The target was a putative quinol monooxygenase from Actinomycetes.

Target sequence: MASISPAQPGKVIRFTAKPGRGDELFALCADASARSSAVDRSIISRSEDDPDTMWAMEWFISDEALAAQDADPSWDAVHEEIGALVTDYESVNVRAVYSHL

Starting minibinder sequence: SRENAAADLGSIGRMVDRAAKHLAAKEYEAFDDYARFILFRLRRALPYVIDDPELNGIHVRIHDRAEALIRQSKRER

Co-folded model of the target and the binder:
Amino acid sequence: MASISPAQPGKVIRFTAKPGRGDELFALCADASARSSAVDRSIISRSEDDPDTMWAMEWFISDEALAAQDADPSWDAVHEEIGALVTDYESVNVRAVYSHL
Amino acid sequence: SRENAAADLGSIGRMVDRAAKHLAAKEYEAFDDYARFILFRLRRALPYVIDDPELNGIHVRIHDRAEALIRQSKRER
């Protein structure tokens, strides 16, 4: 009988880029997500009625993996690049309880 | 988790250190961008640390330092 694993940690993030910088922000975030060993799954979407707004839904391998990435200064440059591109930011920590993939 | 919240605060603190370097070098556009994002990150971190006295104390110190840099920027410009 398979045991139930702890709910996988994740983040739901909305970024709004500086006007006209949405493509640049999307490429940056997609590249960062693809390179991350802490991200298990991610979906990065753009708002249909505002191409400069994007939503990132990221699910991490574990709490420990996420914390290790945040503790790693080599990721600071990504945060700085994001800061240079955004005019607004929201983030909510979530836990996966069901998925159909 | 408490570990994730602590690591997030550490990351924000390092960003404040970088912002301070931009201000010292008089790179005001970079400073303004970083300061704005730092404040966004601090706001979003608060719910996960507010009820932990140690982590809330760290959050307050980072926030106070960021605000002091913002005040310094306004004074010298």

Every structure and binding effect described here was computed, and none was measured.

## Variant 1: Tyr48→Gln

Tyr48, on the binder's second helix, lay against the target's Asn93 and hydrogen-bonded to its backbone. With glutamine there, the variant was predicted to bind worse than the parent sequence (the best design so far, here the starting one), and it was set aside. Gln48 still made a hydrogen bond to Asn93 but no longer rested on it, which suggested that the ring's broad surface was part of the tyrosine's value.

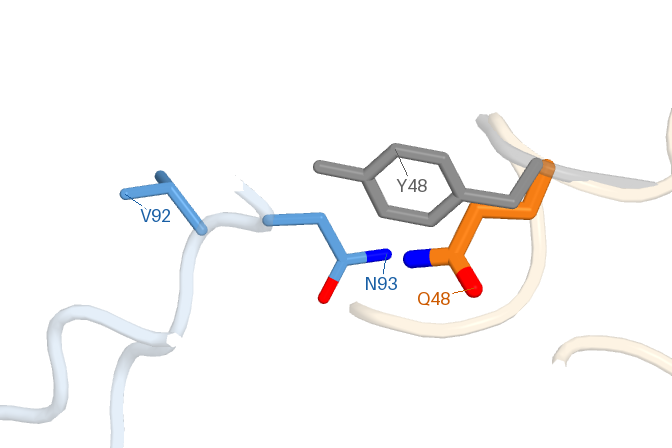
Tyr48→Gln, with the old side chain in gray, the new one in orange and the target's Val92 and Asn93 in blue. The close-ups each come from a single predicted structure, whose polar contacts are dashed; only those that persist from model to model count as bonds in the text.

## Variant 2: Met15→Val

Valine replaced Met15, a residue of the binder's first helix that only grazed the target's His79 and Glu80. This variant was predicted to bind far worse and was dropped. It could not be placed reliably on the target, and the methionine's light contacts did not explain so large a loss. Valine branches close to the backbone and suits helices less well, so it may have disturbed the helix itself.

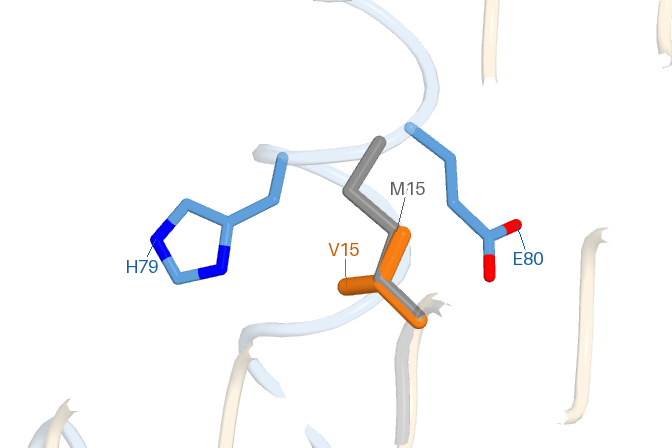
Met15→Val, with the variant laid onto the parent's pose beside the target's His79 and Glu80.

## Variant 3: Phe40→Arg

Phe40, on the second helix, lay across the target's strand residues Thr87, Asp88 and Tyr89. An arginine in its place left predicted binding about the same, so the parent sequence kept phenylalanine. Arg40 still leaned on Tyr89 and formed a salt bridge with Asp88, while the binder's Phe37 gained contact with the target's His79. The new charge pair plausibly made up for the lost aromatic packing.

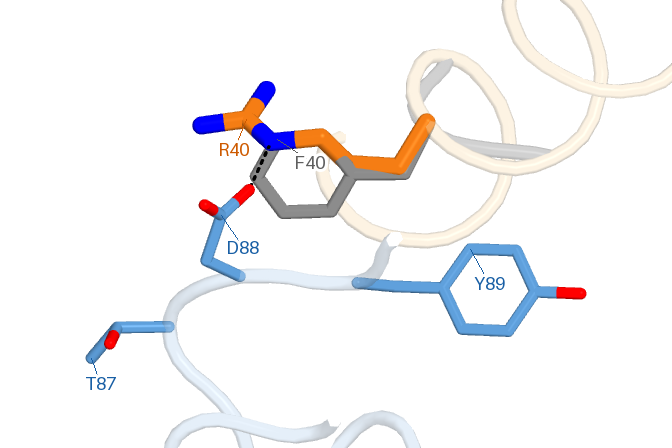
Phe40→Arg beside the target's Thr87, Asp88 and Tyr89.

## Variant 4: Asp33→Asn

Asp33, on the second helix, formed a salt bridge with the target's Lys18 and touched its Ala84. The variant with asparagine, similar in shape but uncharged, was predicted to bind worse and was not kept.

Asn33 stayed against Ala84 but offered Lys18 only a hydrogen bond. Contacts also shifted along the binder's first helix: among other changes, His22 gained a hydrogen bond to the target's Glu80, and Ser11 lost one to the target's His79. Since the side chain's shape had hardly changed, the missing negative charge was the likeliest cause.

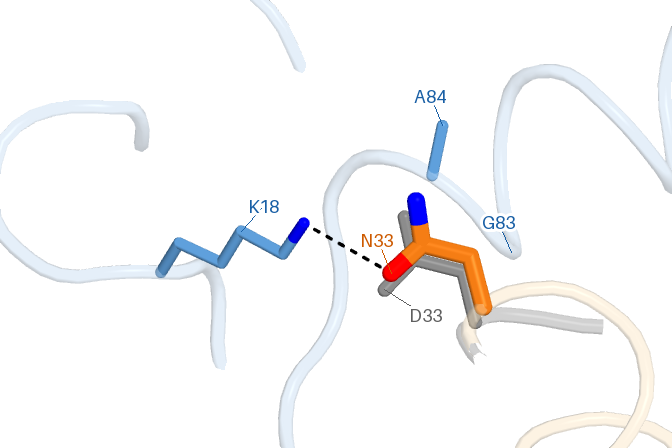
Asp33→Asn with the target's Lys18, Gly83 and Ala84.

## Variant 5: Ala7→Lys

This mutation put a long, charged side chain on the first helix, where Ala7 had sat against Ala67 of a target helix. Predicted binding was far worse, and alanine stayed.

Lys7 merely brushed the target's Ala71, and the whole binder shifted. Its Ser1 and Glu3 lost their contacts, although its Asn4 settled against the target's Ala67 and its Glu29 paired with the target's Lys18. The helices probably approached too closely here to admit a lysine.

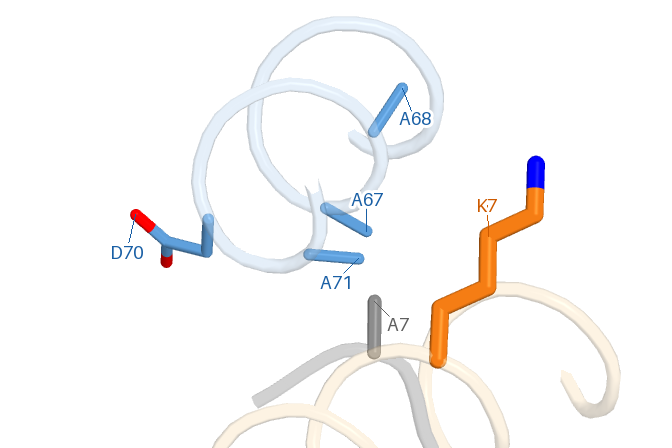
Ala7→Lys near the target's Ala67, Ala68, Asp70 and Ala71.

## Variant 6: Arg14→Lys

Arg14, on the first helix, hydrogen-bonded to the backbone of the target's Asp70, lay against its Pro73 and Asp76, and formed a salt bridge with Asp76. Lysine preserved the positive charge. The variant was predicted to bind far worse and was discarded.

No dependable model of the complex emerged. Charge alone was apparently not enough: arginine's flat guanidinium group reaches farther than lysine's amine and is better shaped to engage a backbone carbonyl and a carboxylate at once.

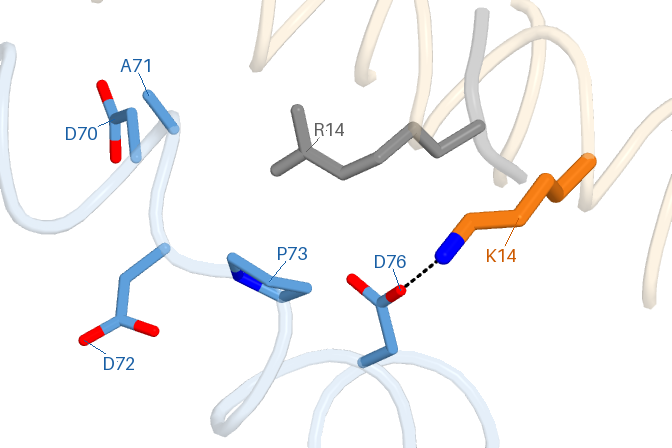
Arg14→Lys with the target's Asp70, Ala71, Asp72, Pro73 and Asp76.

## Variant 7: Arg14→Met

The same arginine, spanning the target's Asp70, Pro73 and Asp76, was changed to methionine, which is long, flexible and neutral. This variant too was predicted to bind far worse, so Arg14 remained. Its position on the target was uncertain. Methionine could in principle lie against the proline, but it could not replace the hydrogen bond or the salt bridge, so the site seemed to need arginine's polar tip.

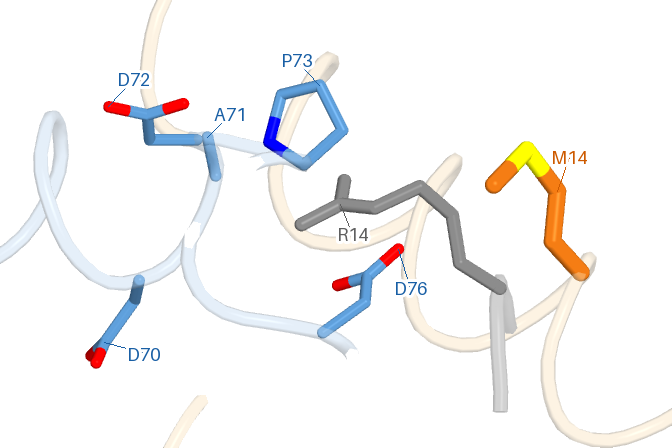
Arg14→Met beside the target's Asp70, Pro73 and Asp76.

## Variant 8: Tyr48→Pro

Proline replaced the tyrosine that rested on the target's Asn93 and bonded to its backbone. The result was predicted to bind worse, leaving the parent sequence unchanged. Pro48 made no lasting contact with the target, and the binder's Arg44 lost its packing against the target's Glu90. As with glutamine, removing the ring was the probable cost, and proline, which lacks a backbone amide hydrogen, may also have strained the helix.

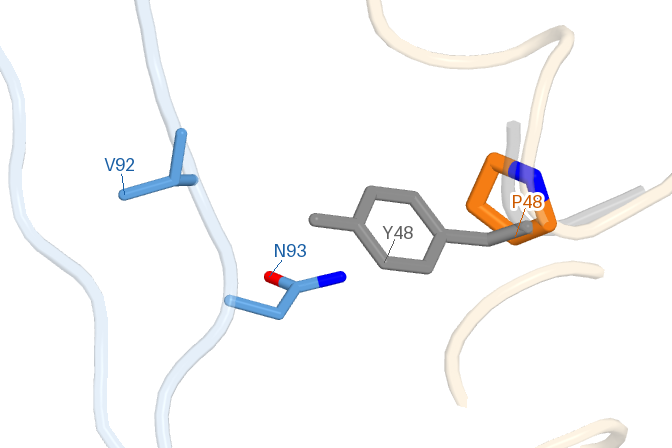
Tyr48→Pro near the target's Val92 and Asn93.

## Variant 9: Val16→Ala

Val16, on the first helix, had no consistent contact with the target. Trimming it to alanine made little difference to predicted binding, and valine was retained. Ala16 did not engage the target either, and the binder's fold presumably tolerated the smaller side chain.

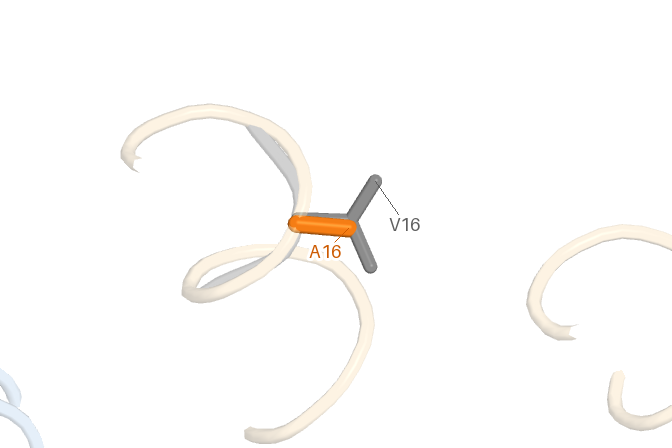
Val16→Ala, with no target residue close enough to be drawn.

## Variant 10: Asn4→Ala

Asn4, early in the first helix, nestled against the target's Asp63 and Leu66 and hydrogen-bonded to Asp63 and the backbone of Ala67. The alanine variant was predicted to bind worse and went no further. Ala4 kept only the contact with Leu66. A methyl group cannot form hydrogen bonds, so this end of the helix had probably lost a polar anchor.

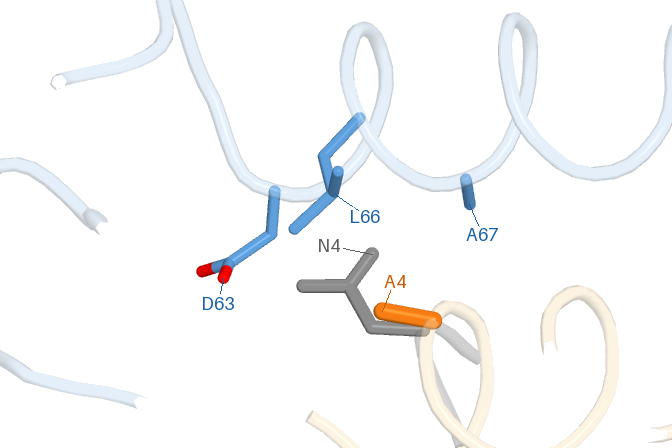
Asn4→Ala with the target's Asp63, Leu66 and Ala67.

## Variant 11: Glu3→Met

Glu3, on the first helix, touched the target's Ala67 and sat near its Glu64, which carried the same charge. With methionine there, the variant was predicted to bind better, and it became the parent sequence.

Met3 lay along the target's Asp63, Glu64 and Ala67, while the binder's Ser1 lost touch with Asp63. The mutation likely both relieved repulsion and added packing. Even acidic residues have nonpolar carbons on which a flexible, neutral side chain can rest.

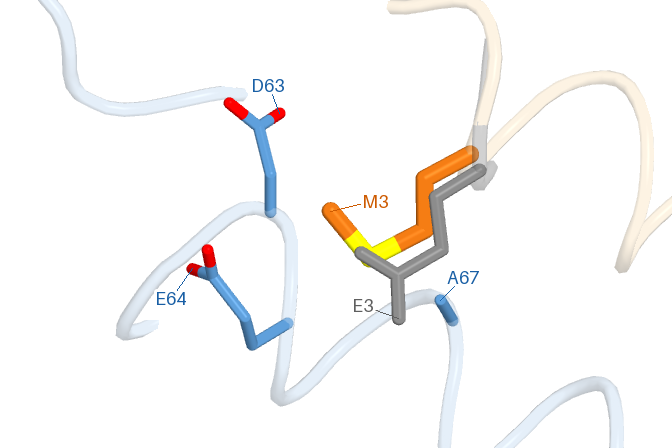
Glu3→Met beside the target's Asp63, Glu64 and Ala67.

## Variant 12: Asp33→Leu

In the new parent sequence, leucine replaced the aspartate that paired with the target's Lys18 and touched its Ala84. Binding was predicted to be far worse, and Asp33 was kept. The complex could not be modelled with confidence, but the trend at this position made chemical sense. Aspartate offered the lysine a charge and hydrogen bonding, asparagine only hydrogen bonding, and leucine neither, which may explain its larger penalty.

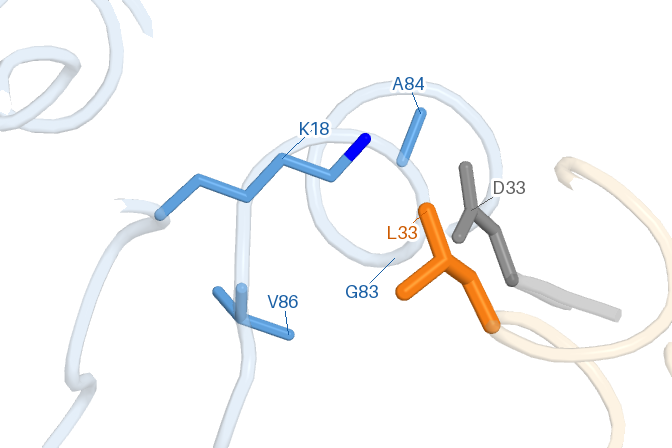
Asp33→Leu with the target's Lys18, Gly83, Ala84 and Val86.

## Variant 13: Arg44→Glu

Arg44, on the second helix, rested on the target's Tyr89 and Glu90, formed a salt bridge with Glu90 and hydrogen-bonded to the backbone of Ser91. Glutamate reversed its charge. The variant was predicted to bind about as well as the parent sequence and was not adopted.

Glu44 lay along Tyr89, Glu90 and Ser91 and still bonded to the Ser91 backbone. The salt bridge was gone, as was one between the binder's Arg43 and Glu90. Fitting against this strand therefore seemed more important than pairing with its charge.

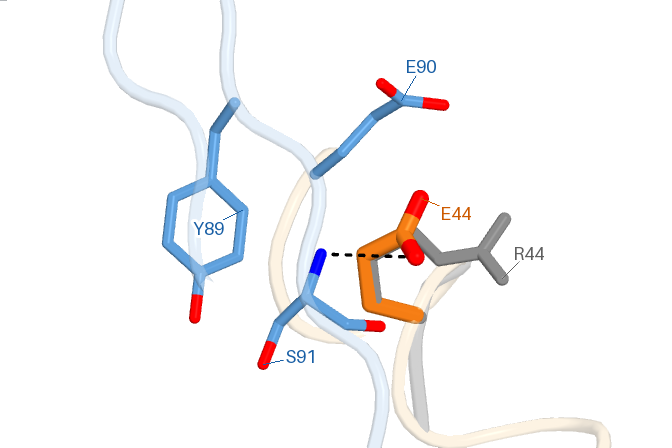
Arg44→Glu beside the target's Tyr89, Glu90 and Ser91.

## Variant 14: Arg14→Lys

Lysine was tried at position 14 again, now with Met3 present, in place of the arginine that engaged the target's Asp70, Pro73 and Asp76. Once more the variant was predicted to bind far worse and was dropped. It again had no trustworthy bound arrangement, suggesting that the gain at position 3 could not offset losing the arginine.

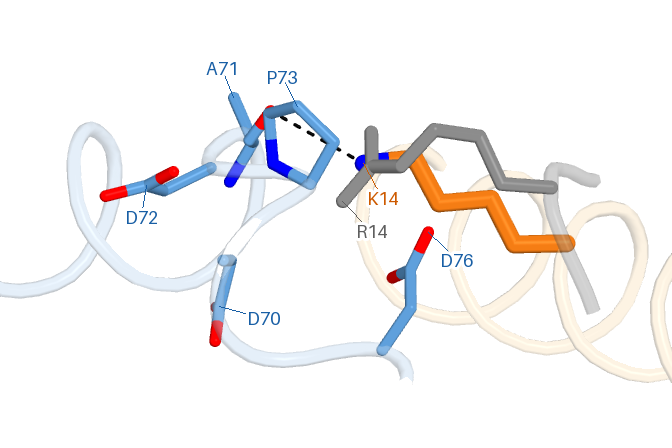
Arg14→Lys near the target's Asp70, Pro73 and Asp76.

## Variant 15: His22→Ile

In the parent sequence, His22 on the first helix hydrogen-bonded to the target's Glu80. Changing it to isoleucine gave a variant that was predicted to bind better, and Ile22 was carried forward with Met3. The new side chain only skimmed Glu80, so the contacts did not explain the gain. Isoleucine may have helped the binder's own packing.

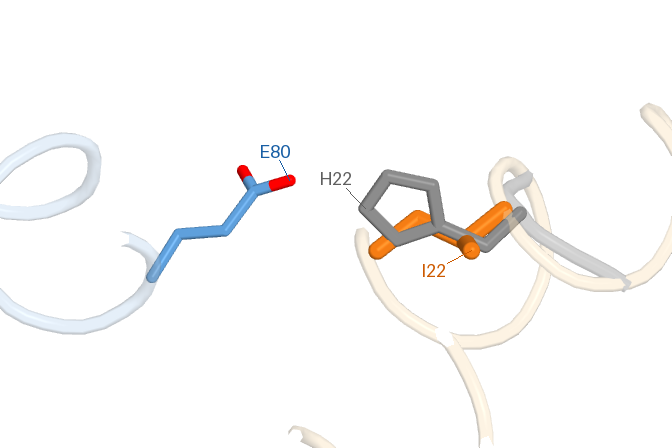
His22→Ile with the target's Glu80.

## Variant 16: Arg44→Asp

Aspartate replaced Arg44, which now lay along the target's Tyr89, Glu90 and Ser91, with its salt bridge to Glu90 and its hydrogen bond to the Ser91 backbone. This variant was predicted to bind better and became the parent sequence.

Asp44 rested on Glu90 and Ser91 and also bonded to the Ser91 backbone. Elsewhere, the binder's Arg36 no longer sat close to the target's like-charged Lys18. The binder's Asn4 moved its hydrogen bond with the target's Asp63 onto that residue's backbone and lost contact with Leu66. Because glutamate had made no clear difference, negative charge alone was an unlikely explanation. The shorter aspartate may have let the binder settle more comfortably against the strand.

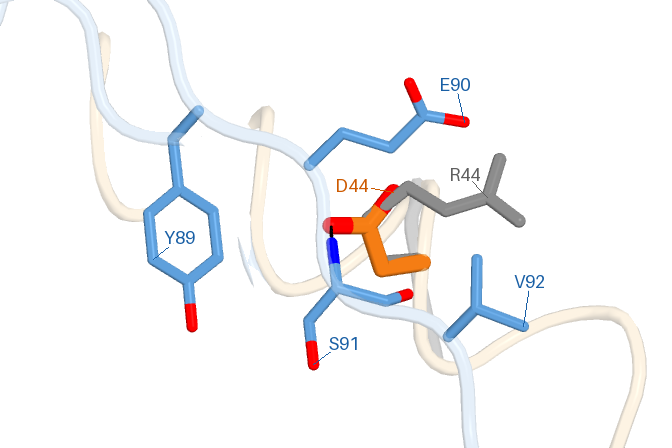
Arg44→Asp beside the target's Tyr89, Glu90, Ser91 and Val92.

## The final design

The best design combined Glu3→Met, His22→Ile and Arg44→Asp. It was predicted to bind far better than the starting design, and its interface was modelled with confidence.

Final sequence: SRMNAAADLGSIGRMVDRAAKILAAKEYEAFDDYARFILFRLRDALPYVIDDPELNGIHVRIHDRAEALIRQSKRER

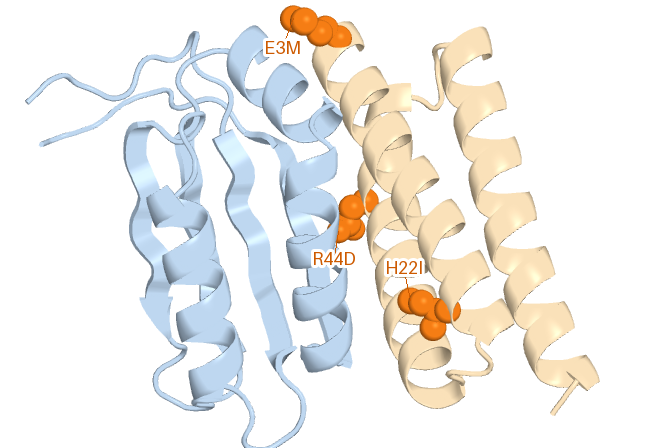
The whole final complex, with the target in pale blue, the binder in pale orange and the side chains that differ from the start as orange spheres.

## What this target wants from a binder

On the binder's first helix, the predictions favored arginine at position 14, reaching the target's Asp70 backbone and Asp76; neither lysine nor methionine could substitute. Facing the target helix from Asp63 to Ala67, they favored a neutral, flexible methionine at binder position 3, a hydrogen-bonding asparagine at 4 and a small alanine at 7. Methionine at 15 and isoleucine at 22 were also preferred, for less clear reasons.

On the second helix, they favored a negative charge at position 33 for the target's Lys18, a short aspartate at 44 for its Ser91 backbone, and tyrosine at 48 for its Asn93. Position 40 accepted either phenylalanine or arginine against the target's Tyr89. The binder's Arg18 paired with the target's Glu80, and the rings of the binder's Tyr34 and Phe37 covered the target surface around His79, although no variant tested these three residues.

The predictions argued against bulk at position 7, an acidic side chain beside the target's Glu64, removal of the polar groups at positions 4, 14 and 33, and loss of the ring at 48. They also favored judging each salt bridge separately: the one to the target's Lys18 appeared important, whereas those to its Glu90 could be given up.